Nanobody substitutions at a helical surface of a Streptomyces recombinase family protein

The target is a recombinase family protein from Streptomyces, possibly a single domain of it. The site is a mostly helical surface where hydrophobic side chains lie among polar and charged ones, and the binder is a 116-residue nanobody. All structures and binding effects described here are computed, and none has been measured.

Target sequence: MSETKRVAVYSRVARENPAALEAQEKDCAEWAQRHGMELTETYKSVGHNDMFLDLMNDVAAGKVEAVVATKSDRYSWQAAKLKALTEIARKHGVQVFTVELDDLDLTSATGDFRLTMLGLFDDYEKERARAEETVRKLQE

Starting nanobody: QVQLVESGGGLVQPRGSLRLSCAASGFLSDIFLVSWYRQAPGKEREMVSTIWIDLDSTNYSDSVKGRFTISRDNAKNTVYLHMNSLKPEDTAVYYCNALTLDDKPWGQGTQVTVSS

The predicted pose of the binder on its target:
């Protein structure tokens, strides 16, 4: 059995931007080298061409040992989807990293707490925006 | 432990419509998403559409976008695939699949045939 941990790259751009994808992949490759991991494959999401579902399925199928993205929002802007990924990853012994958080595994207890706080913040921001819209309409 | 049962398949004319149902039963765990797949004879099974449970988030393959709609019944535990503007190339066995915390159960499949 291999001693070298393997890590997949997840990259995402809002629309076709080869330079931004390459920059994300380079940052993840440098991260993998620092942590002694071997890069395997890349999941590239461009706009609504969503490789996130493919990642979820491969994690559940045992095809992925670890995954890294440059930042949490590369996985998903929706905290609930990122949490779903980390829950399934934890169940299957798969680690989830970001370059931004370096050695923090988002499937760990600390990572779980962080994602829970992000979800609460997202809910607060939605409620504040709704309240601001209501006030604006009353002032028309 | 979760069991999925598809229904609603059949024979339909080109440009016709059909609604498939995926009913979930058994011990229901945390279902994250439900997907429809299809497999034509001699071809690989391909994803058609996905709906995230408890989120307003859906995905469609390019081949069905604008023609098919996935939805969840408020009565609970049932996901629909509304198929409009059907074409002969939509002929396949349609399967539903759920991604849960514990497993990925599949239904038995329902045949959709689009003929002239």
């Amino acid at each position: 059995m291999s001693e070298t941990k393997r890590v997949a790259v997840y990259s995402r751009v809002a629309r076709e931007n080869p330079a931004a994808l390459e920059a994300q992949e380079k940052d993840c490759a440098e991260w993998a080298q620092r942590h002694g991991m071997e890069l395997t494959e890349t999941y590239k999401s461009v706009g609504h061409n969503d490789m996130f579902l493919d990642l979820m399925n491969d994690v559940a199928a045992g095809k992925v040992e670890a995954v890294v993205a440059t930042k949490s929002d590369r996985y998903s802007w929706q905290a609930a989807k990122l949490k779903a990924l980390t829950e399934i990853a934890r169940k299957h012994g798969v680690q989830v990293f970001t370059v931004e958080l370096d050695d923090l595994d988002l499937t760990s207890a600390t990572g779980d707490f962080r994602l829970t706080m992000l979800g609460l913040f997202d809910d607060y921001e939605k409620e504040r925006a709704r309240a601001e819209e209501t006030v604006r309409k009353l002032q028309e | 432990q979760v069991q999925l049962v598809e229904s609603g398949g059949g024979l339909v004319q080109p440009r016709g419509s059909l609604r498939l149902s995926c009913a979930a039963s058994g011990f229901l765990s945390d279902i994250f998403l439900v997907s429809w797949y299809r497999q034509a004879p001699g071809k690989e099974r391909e994803m058609v559409s996905t709906i995230w449970i408890d989120l307003d988030s859906t995905n469609y393959s390019d081949s069905v976008k604008g023609r098919f709609t996935i939805s969840r019944d408020n009565a609970k535990n049932t996901v629909y695939l509304h198929m409009n503007s059907l074409k002969p190339e939509d002929t396949a066995v349609y399967y539903c699949n759920a991604l849960t915390l514990d497993d990925k159960p599949w239904g038995q499949g329902t045949q959709v045939t689009v003929s002239s």

Numbering is sequential along each chain and follows no antibody scheme. Substitutions always refer to the nanobody. Each variant is made from, and compared with, the best design so far, called the baseline.

In the starting model, F32 of CDR1 lies against target A84 and I88, and L33 against target L53. In CDR2, T50 also meets target L53, W52 covers target F52, M56 and K81, L55 rests on target A80 and K81, and S57 hydrogen-bonds to that lysine. In CDR3, L99 contacts target M56 and I88, L101 meets target E87, D102 forms a salt bridge with target K91, and K104 hydrogen-bonds to target N57.

With W52Q + L101E, predicted binding is much weaker. No reliable complex emerges, so explanations rest on the old contacts. Glutamine probably cannot replace tryptophan's broad surface over target F52 and M56, and the new glutamate could be repelled by target E87.

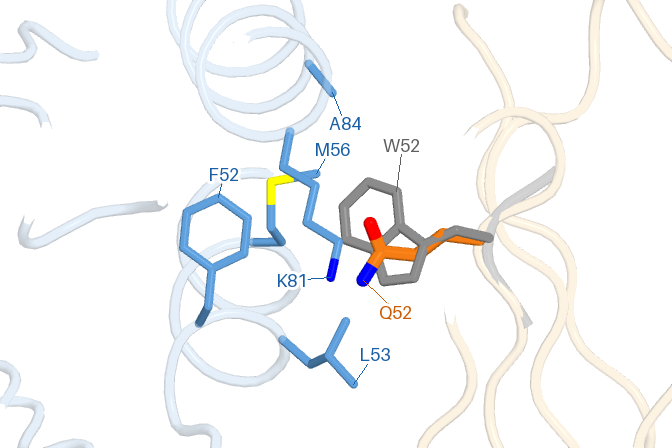
W52Q laid onto the baseline pose near target F52, M56 and K81, with the old side chain gray, the new one orange and target residues blue. Here and below, any dashes link polar atoms that lie close in one sampled model; some don't hold up in repeat predictions, and the text doesn't count them.

F32R + N59K is expected to be a weaker binder. Its placement on the target is uncertain. Arginine puts a charge where phenylalanine covered the nonpolar target A84 and I88, which seems more costly than altering N59, a CDR2 residue that only grazed target D50.

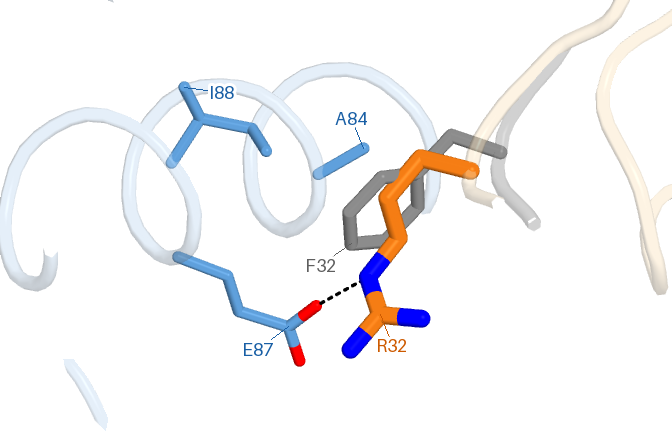
F32R with target A84, E87 and I88.

Predicted affinity decreases with L33I + K104Y. The model gives no dependable pose. Isoleucine branches closer to the backbone and may fit target L53 less well, while tyrosine may not reproduce the lysine's hydrogen bond to target N57.

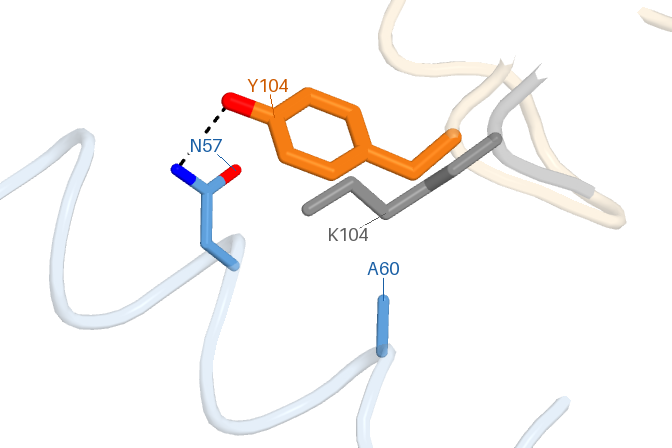
K104Y with target N57 and A60.

T50L + L55V leaves predicted binding about the same. L50 only brushes target L53, and the shorter V55 keeps target A80 but loses K81. Nanobody F32 gains contact with target E87. The lost contacts appear to be either minor or compensated, and the baseline stays.

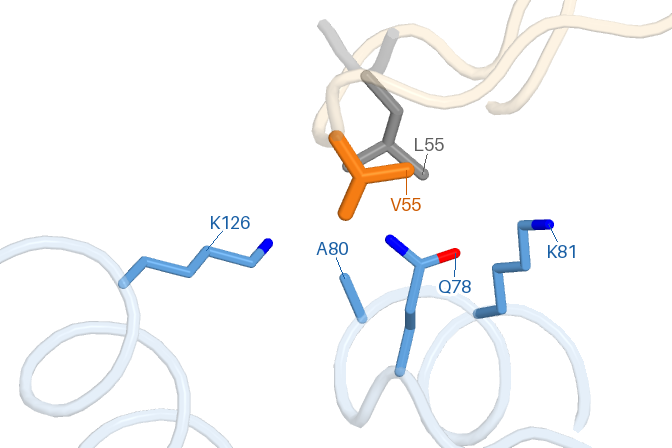
L55V with target Q78, A80 and K81.

S57D + K104S is predicted to bind better. Aspartate turns the hydrogen bond with target K81 into a salt bridge, and serine preserves the hydrogen bond to target N57. Nanobody W52 gains target A84, while T50 slips away from target L53. The new charge pair is a plausible cause, though it is not tested alone. Both substitutions enter the baseline.

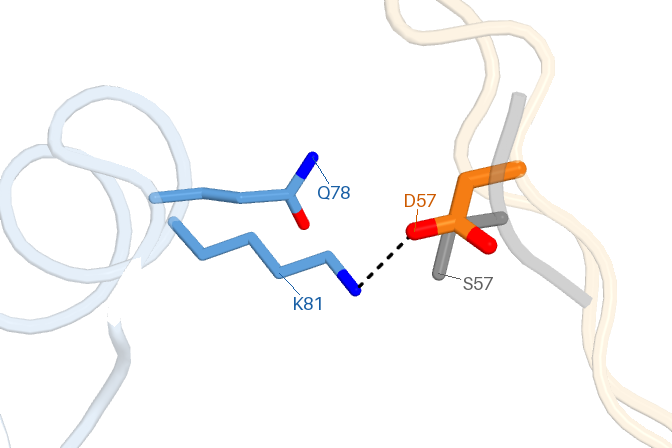
S57D with target Q78 and K81.

For F32Q + T50K + L55V, predicted affinity decreases sharply. The complex cannot be modelled with confidence. Since L55V was tolerated alongside T50L, suspicion falls on the polar glutamine facing target A84 and I88 and on the charged lysine beside target L53.

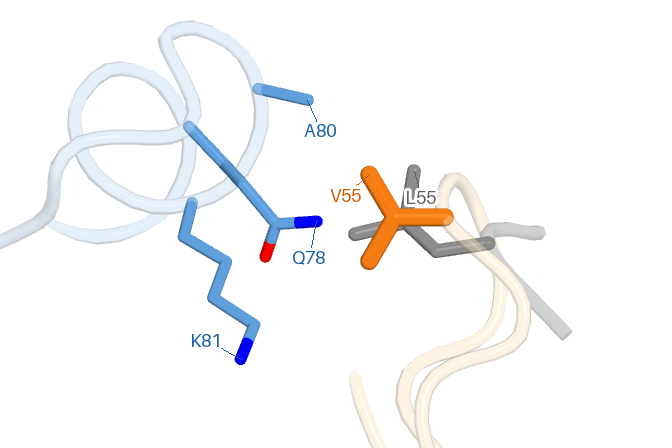
L55V with target Q78, A80 and K81.

L33Y + D57L is predicted to bind worse. Tyrosine extends from target L53 to M56 and hydrogen-bonds to target N57, as nanobody N97 now does too. However, L57 trades the salt bridge with target K81 for contact with Q78, and W52, L55 and L101 each lose some packing. These losses may outweigh whatever the ring adds.

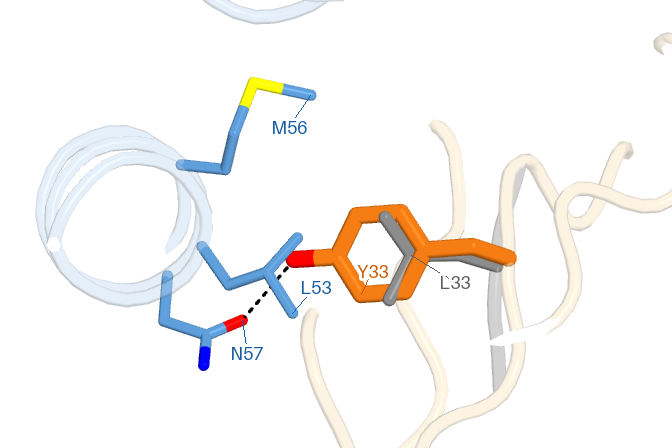
L33Y with target L53, M56 and N57.

F32R + S35F + W52Y is expected to be a far weaker binder. No trustworthy pose is found. Both aromatic residues covering the hydrophobic patch from target F52 to I88 are replaced, and a bulky ring at position 35, where serine scarcely reached target L53, could crowd its neighbors.

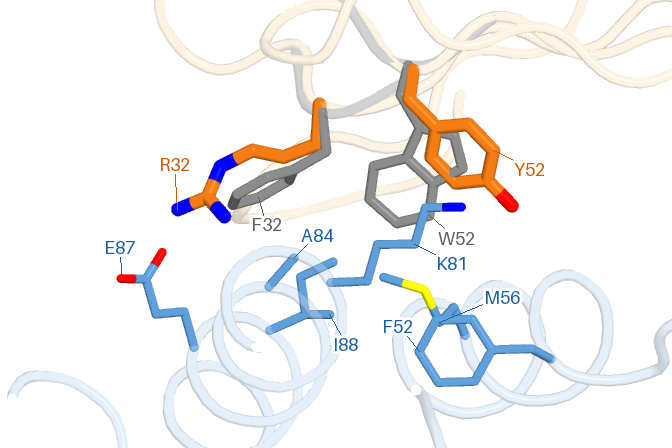
W52Y and F32R laid onto the baseline pose near target F52, M56, A84 and I88.

Predicted affinity is essentially unchanged by L99V + L101A + D102E. V99 keeps target M56 but loses I88, and A101 gives up most of the leucine's contact with target E87, I88 and K91. E102 preserves both the salt bridge to target K91 and a backbone hydrogen bond to H92. Small gains by L33, T50 and N97 may compensate, and the CDR3 leucines appear able to shrink. The baseline is retained.

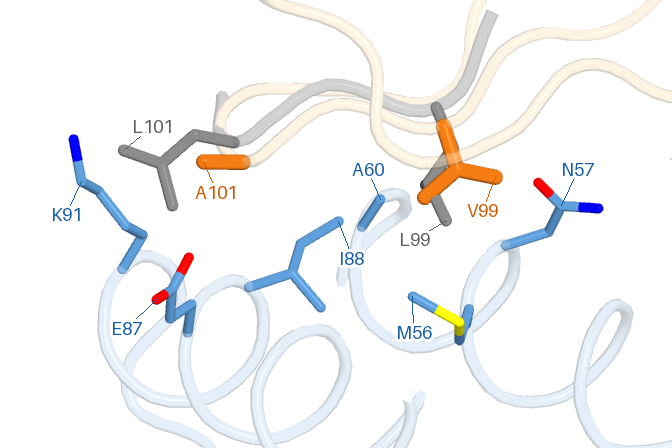
L101A and L99V with target M56, E87, I88 and K91.

With L33F + S35A + L99F, predicted binding is far weaker. The pose is too uncertain to interpret. Nanobody positions 33 and 99 face neighboring parts of the target, L53 and M56, so enlarging both might cause crowding, but no single substitution can be blamed.

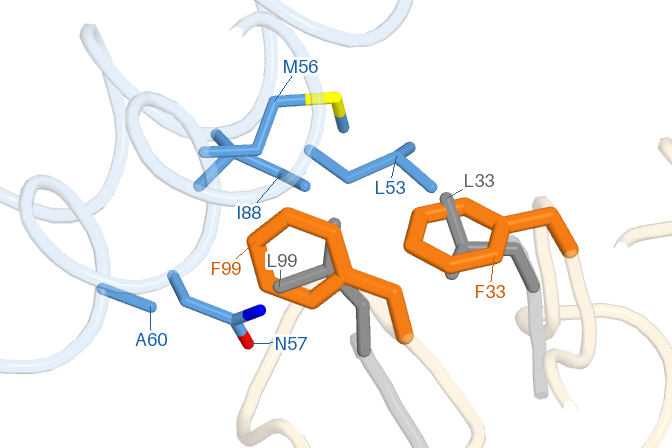
L99F and L33F with target L53, M56 and I88.

W52M + L55V + L101F is predicted to bind much worse. Its binding geometry is unresolved. Flexible methionine lacks the flat ring that spanned target F52, M56, K81 and A84, and phenylalanine may be too large for the space beside target I88 and K91.

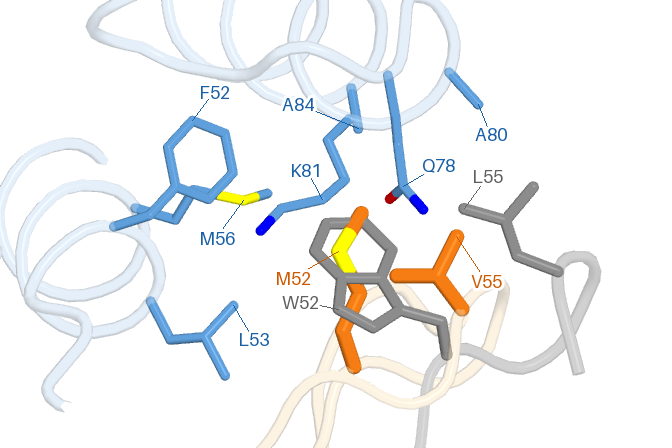
W52M and L55V with target F52, M56, A80 and K81.

Predicted affinity decreases for T100V + D102V. Position 100, previously only glancing against target I88, has no persistent contact. V102 loses the salt bridge to target K91 and the backbone hydrogen bond to H92. Because the variant with glutamate here kept both and held its ground, removal of the acid is the likelier cause.

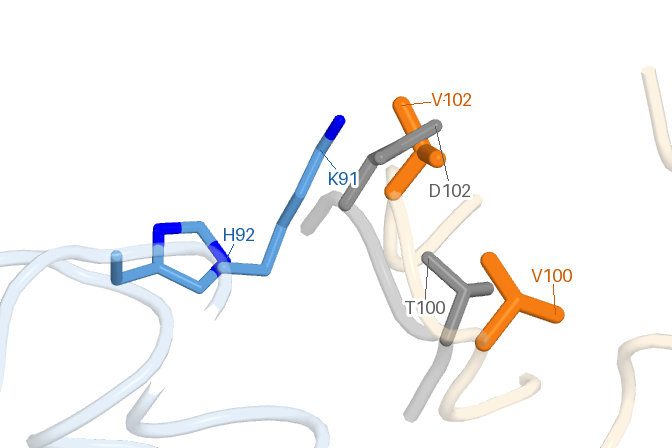
D102V and T100V with target K91 and H92.

With L33F + D103G + S104T, predicted binding is much stronger. Phenylalanine reaches beyond target L53 to M56 and N57. Nanobody T50 and W52 gain contact with target L53, and D57 lies closer against target K81, although L99 loses target I88. G103 drops the aspartate's marginal contacts with target A60 and H92, and T104 gives up the hydrogen bond to target N57.

Fuller coverage of the hydrophobic patch is the most visible explanation, but glycine could also relax CDR3, and the effects are not separated. The result suggests that the earlier loss with L33F depended on S35A or L99F. All three substitutions are carried forward.

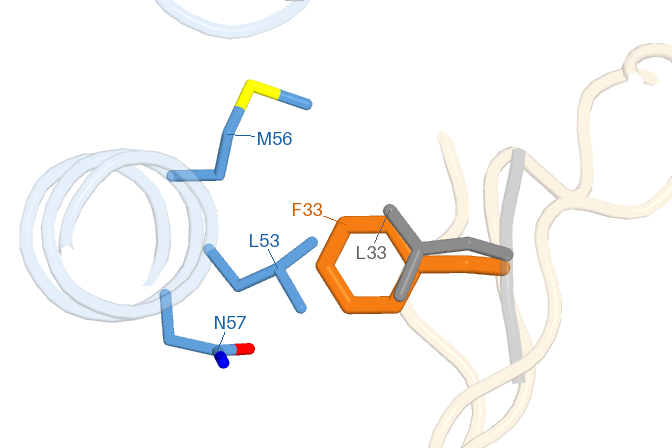
L33F with target L53, M56 and N57.

F32A + L99F is expected to be a much weaker binder. Alanine loses hold of target A84 and I88. F99 spreads from target M56 to N57, A60 and I88, while L101 shifts from target K91 toward E87 and N59 leaves target L53. The added contacts evidently do not rescue the variant, and the larger ring may itself disturb the fit.

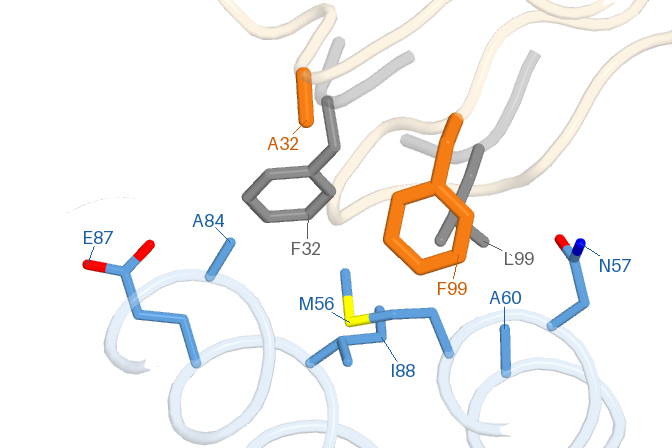
L99F and F32A with target M56, A60, A84 and I88.

Predicted affinity decreases steeply with F32E + T50L. No convincing complex forms in the model. T50L was tolerated in an earlier background, which points toward F32E. Glutamate removes the ring from target A84 and I88 and brings a like charge near target E87.

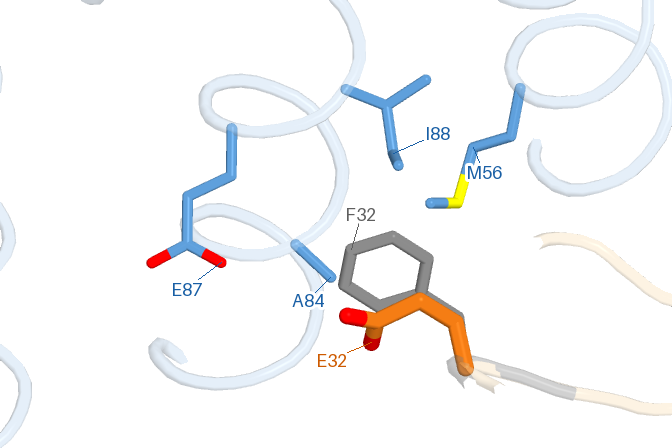
F32E with target A84, E87 and I88.

N97A + L99W is predicted to bind far worse. The nanobody has no well-defined position on the target. N97 made only slight contact with target N57, whereas tryptophan adds considerable bulk against target M56. Crowding would agree with the losses in both L99F variants and the tolerance of valine.

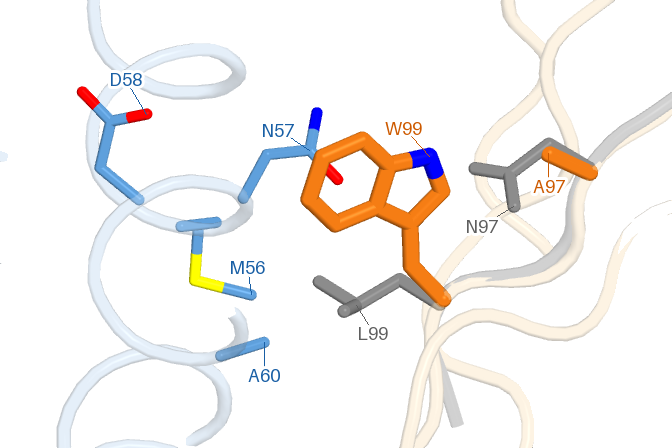
L99W and N97A laid onto the baseline pose near target M56, N57 and A60.

For F33H + N97I + T104Y, predicted binding is much weaker. The smaller, more polar histidine keeps target L53 but loses M56 and N57, and I97 makes no lasting contact. Y104 settles against target N57 and other CDR3 contacts grow, but T50, W52 and D57 lose packing on target L53, A84 and K81, respectively. This is consistent with CDR1 and CDR2 contacts mattering more than the CDR3 gains.

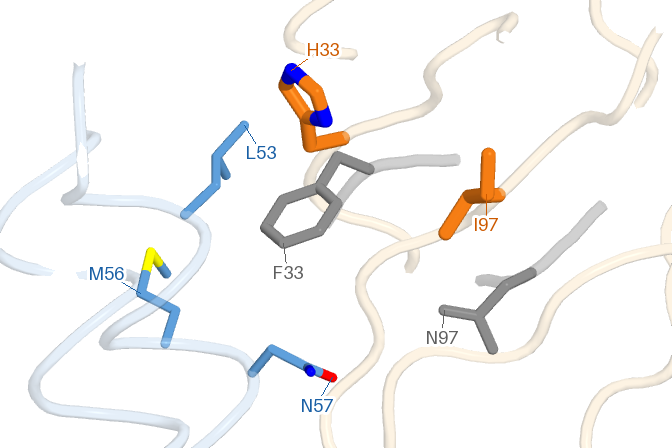
F33H and N97I with target L53, M56 and N57.

W52F + N59T is predicted to bind about as well as the baseline. The new phenylalanine keeps target K81 and A84 and adds A80, but leaves target F52 and L53. Nanobody F33 takes over the contact with target F52, which may explain the tolerance. T59 loses target L53, and nanobody D30 approaches the like-charged target E87. Neither substitution is kept.

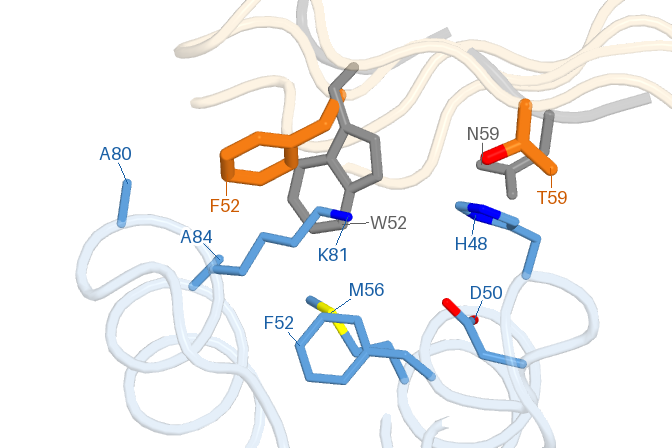
W52F and N59T with target F52, A80, K81 and A84.

The best design overall differs from the start by L33F + S57D + D103G + K104T. Its predicted binding is much stronger, and its interface is modelled with confidence.

Final nanobody: QVQLVESGGGLVQPRGSLRLSCAASGFLSDIFFVSWYRQAPGKEREMVSTIWIDLDDTNYSDSVKGRFTISRDNAKNTVYLHMNSLKPEDTAVYYCNALTLDGTPWGQGTQVTVSS

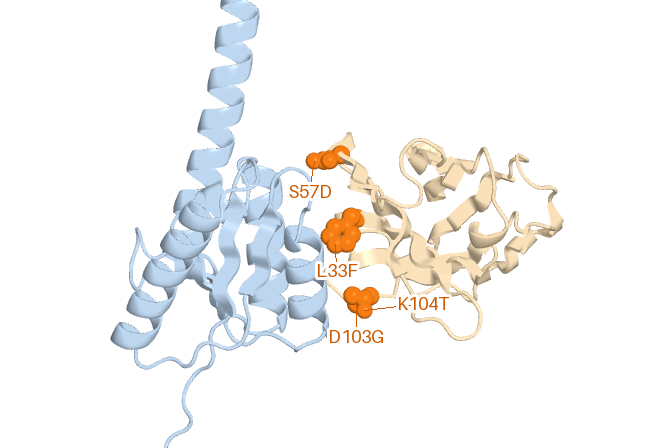
The final complex, with the target pale blue, the nanobody pale orange and side chains that differ from the start shown as orange spheres.

The predictions favor aromatic cover of the target's hydrophobic patch, flanked by acids that meet its lysines. Because every variant combines substitutions, these preferences are inferences. On the nanobody, phenylalanine suits position 32 over target A84 and I88, and position 33 over target L53, M56 and N57. Position 52 suits tryptophan, or phenylalanine when F33 is present. Aspartate at 57 pairs with target K81, and aspartate or glutamate at 102 pairs with target K91. Modest aliphatic side chains suffice at 55, 99 and 101, and the best design has small residues at 103 and 104.

The predictions disfavor replacing F32 with a small, polar or charged residue, placing glutamine, methionine or tyrosine at 52, introducing large rings at 99 or 104, and exchanging the acid at 57 or 102 for a hydrophobic side chain.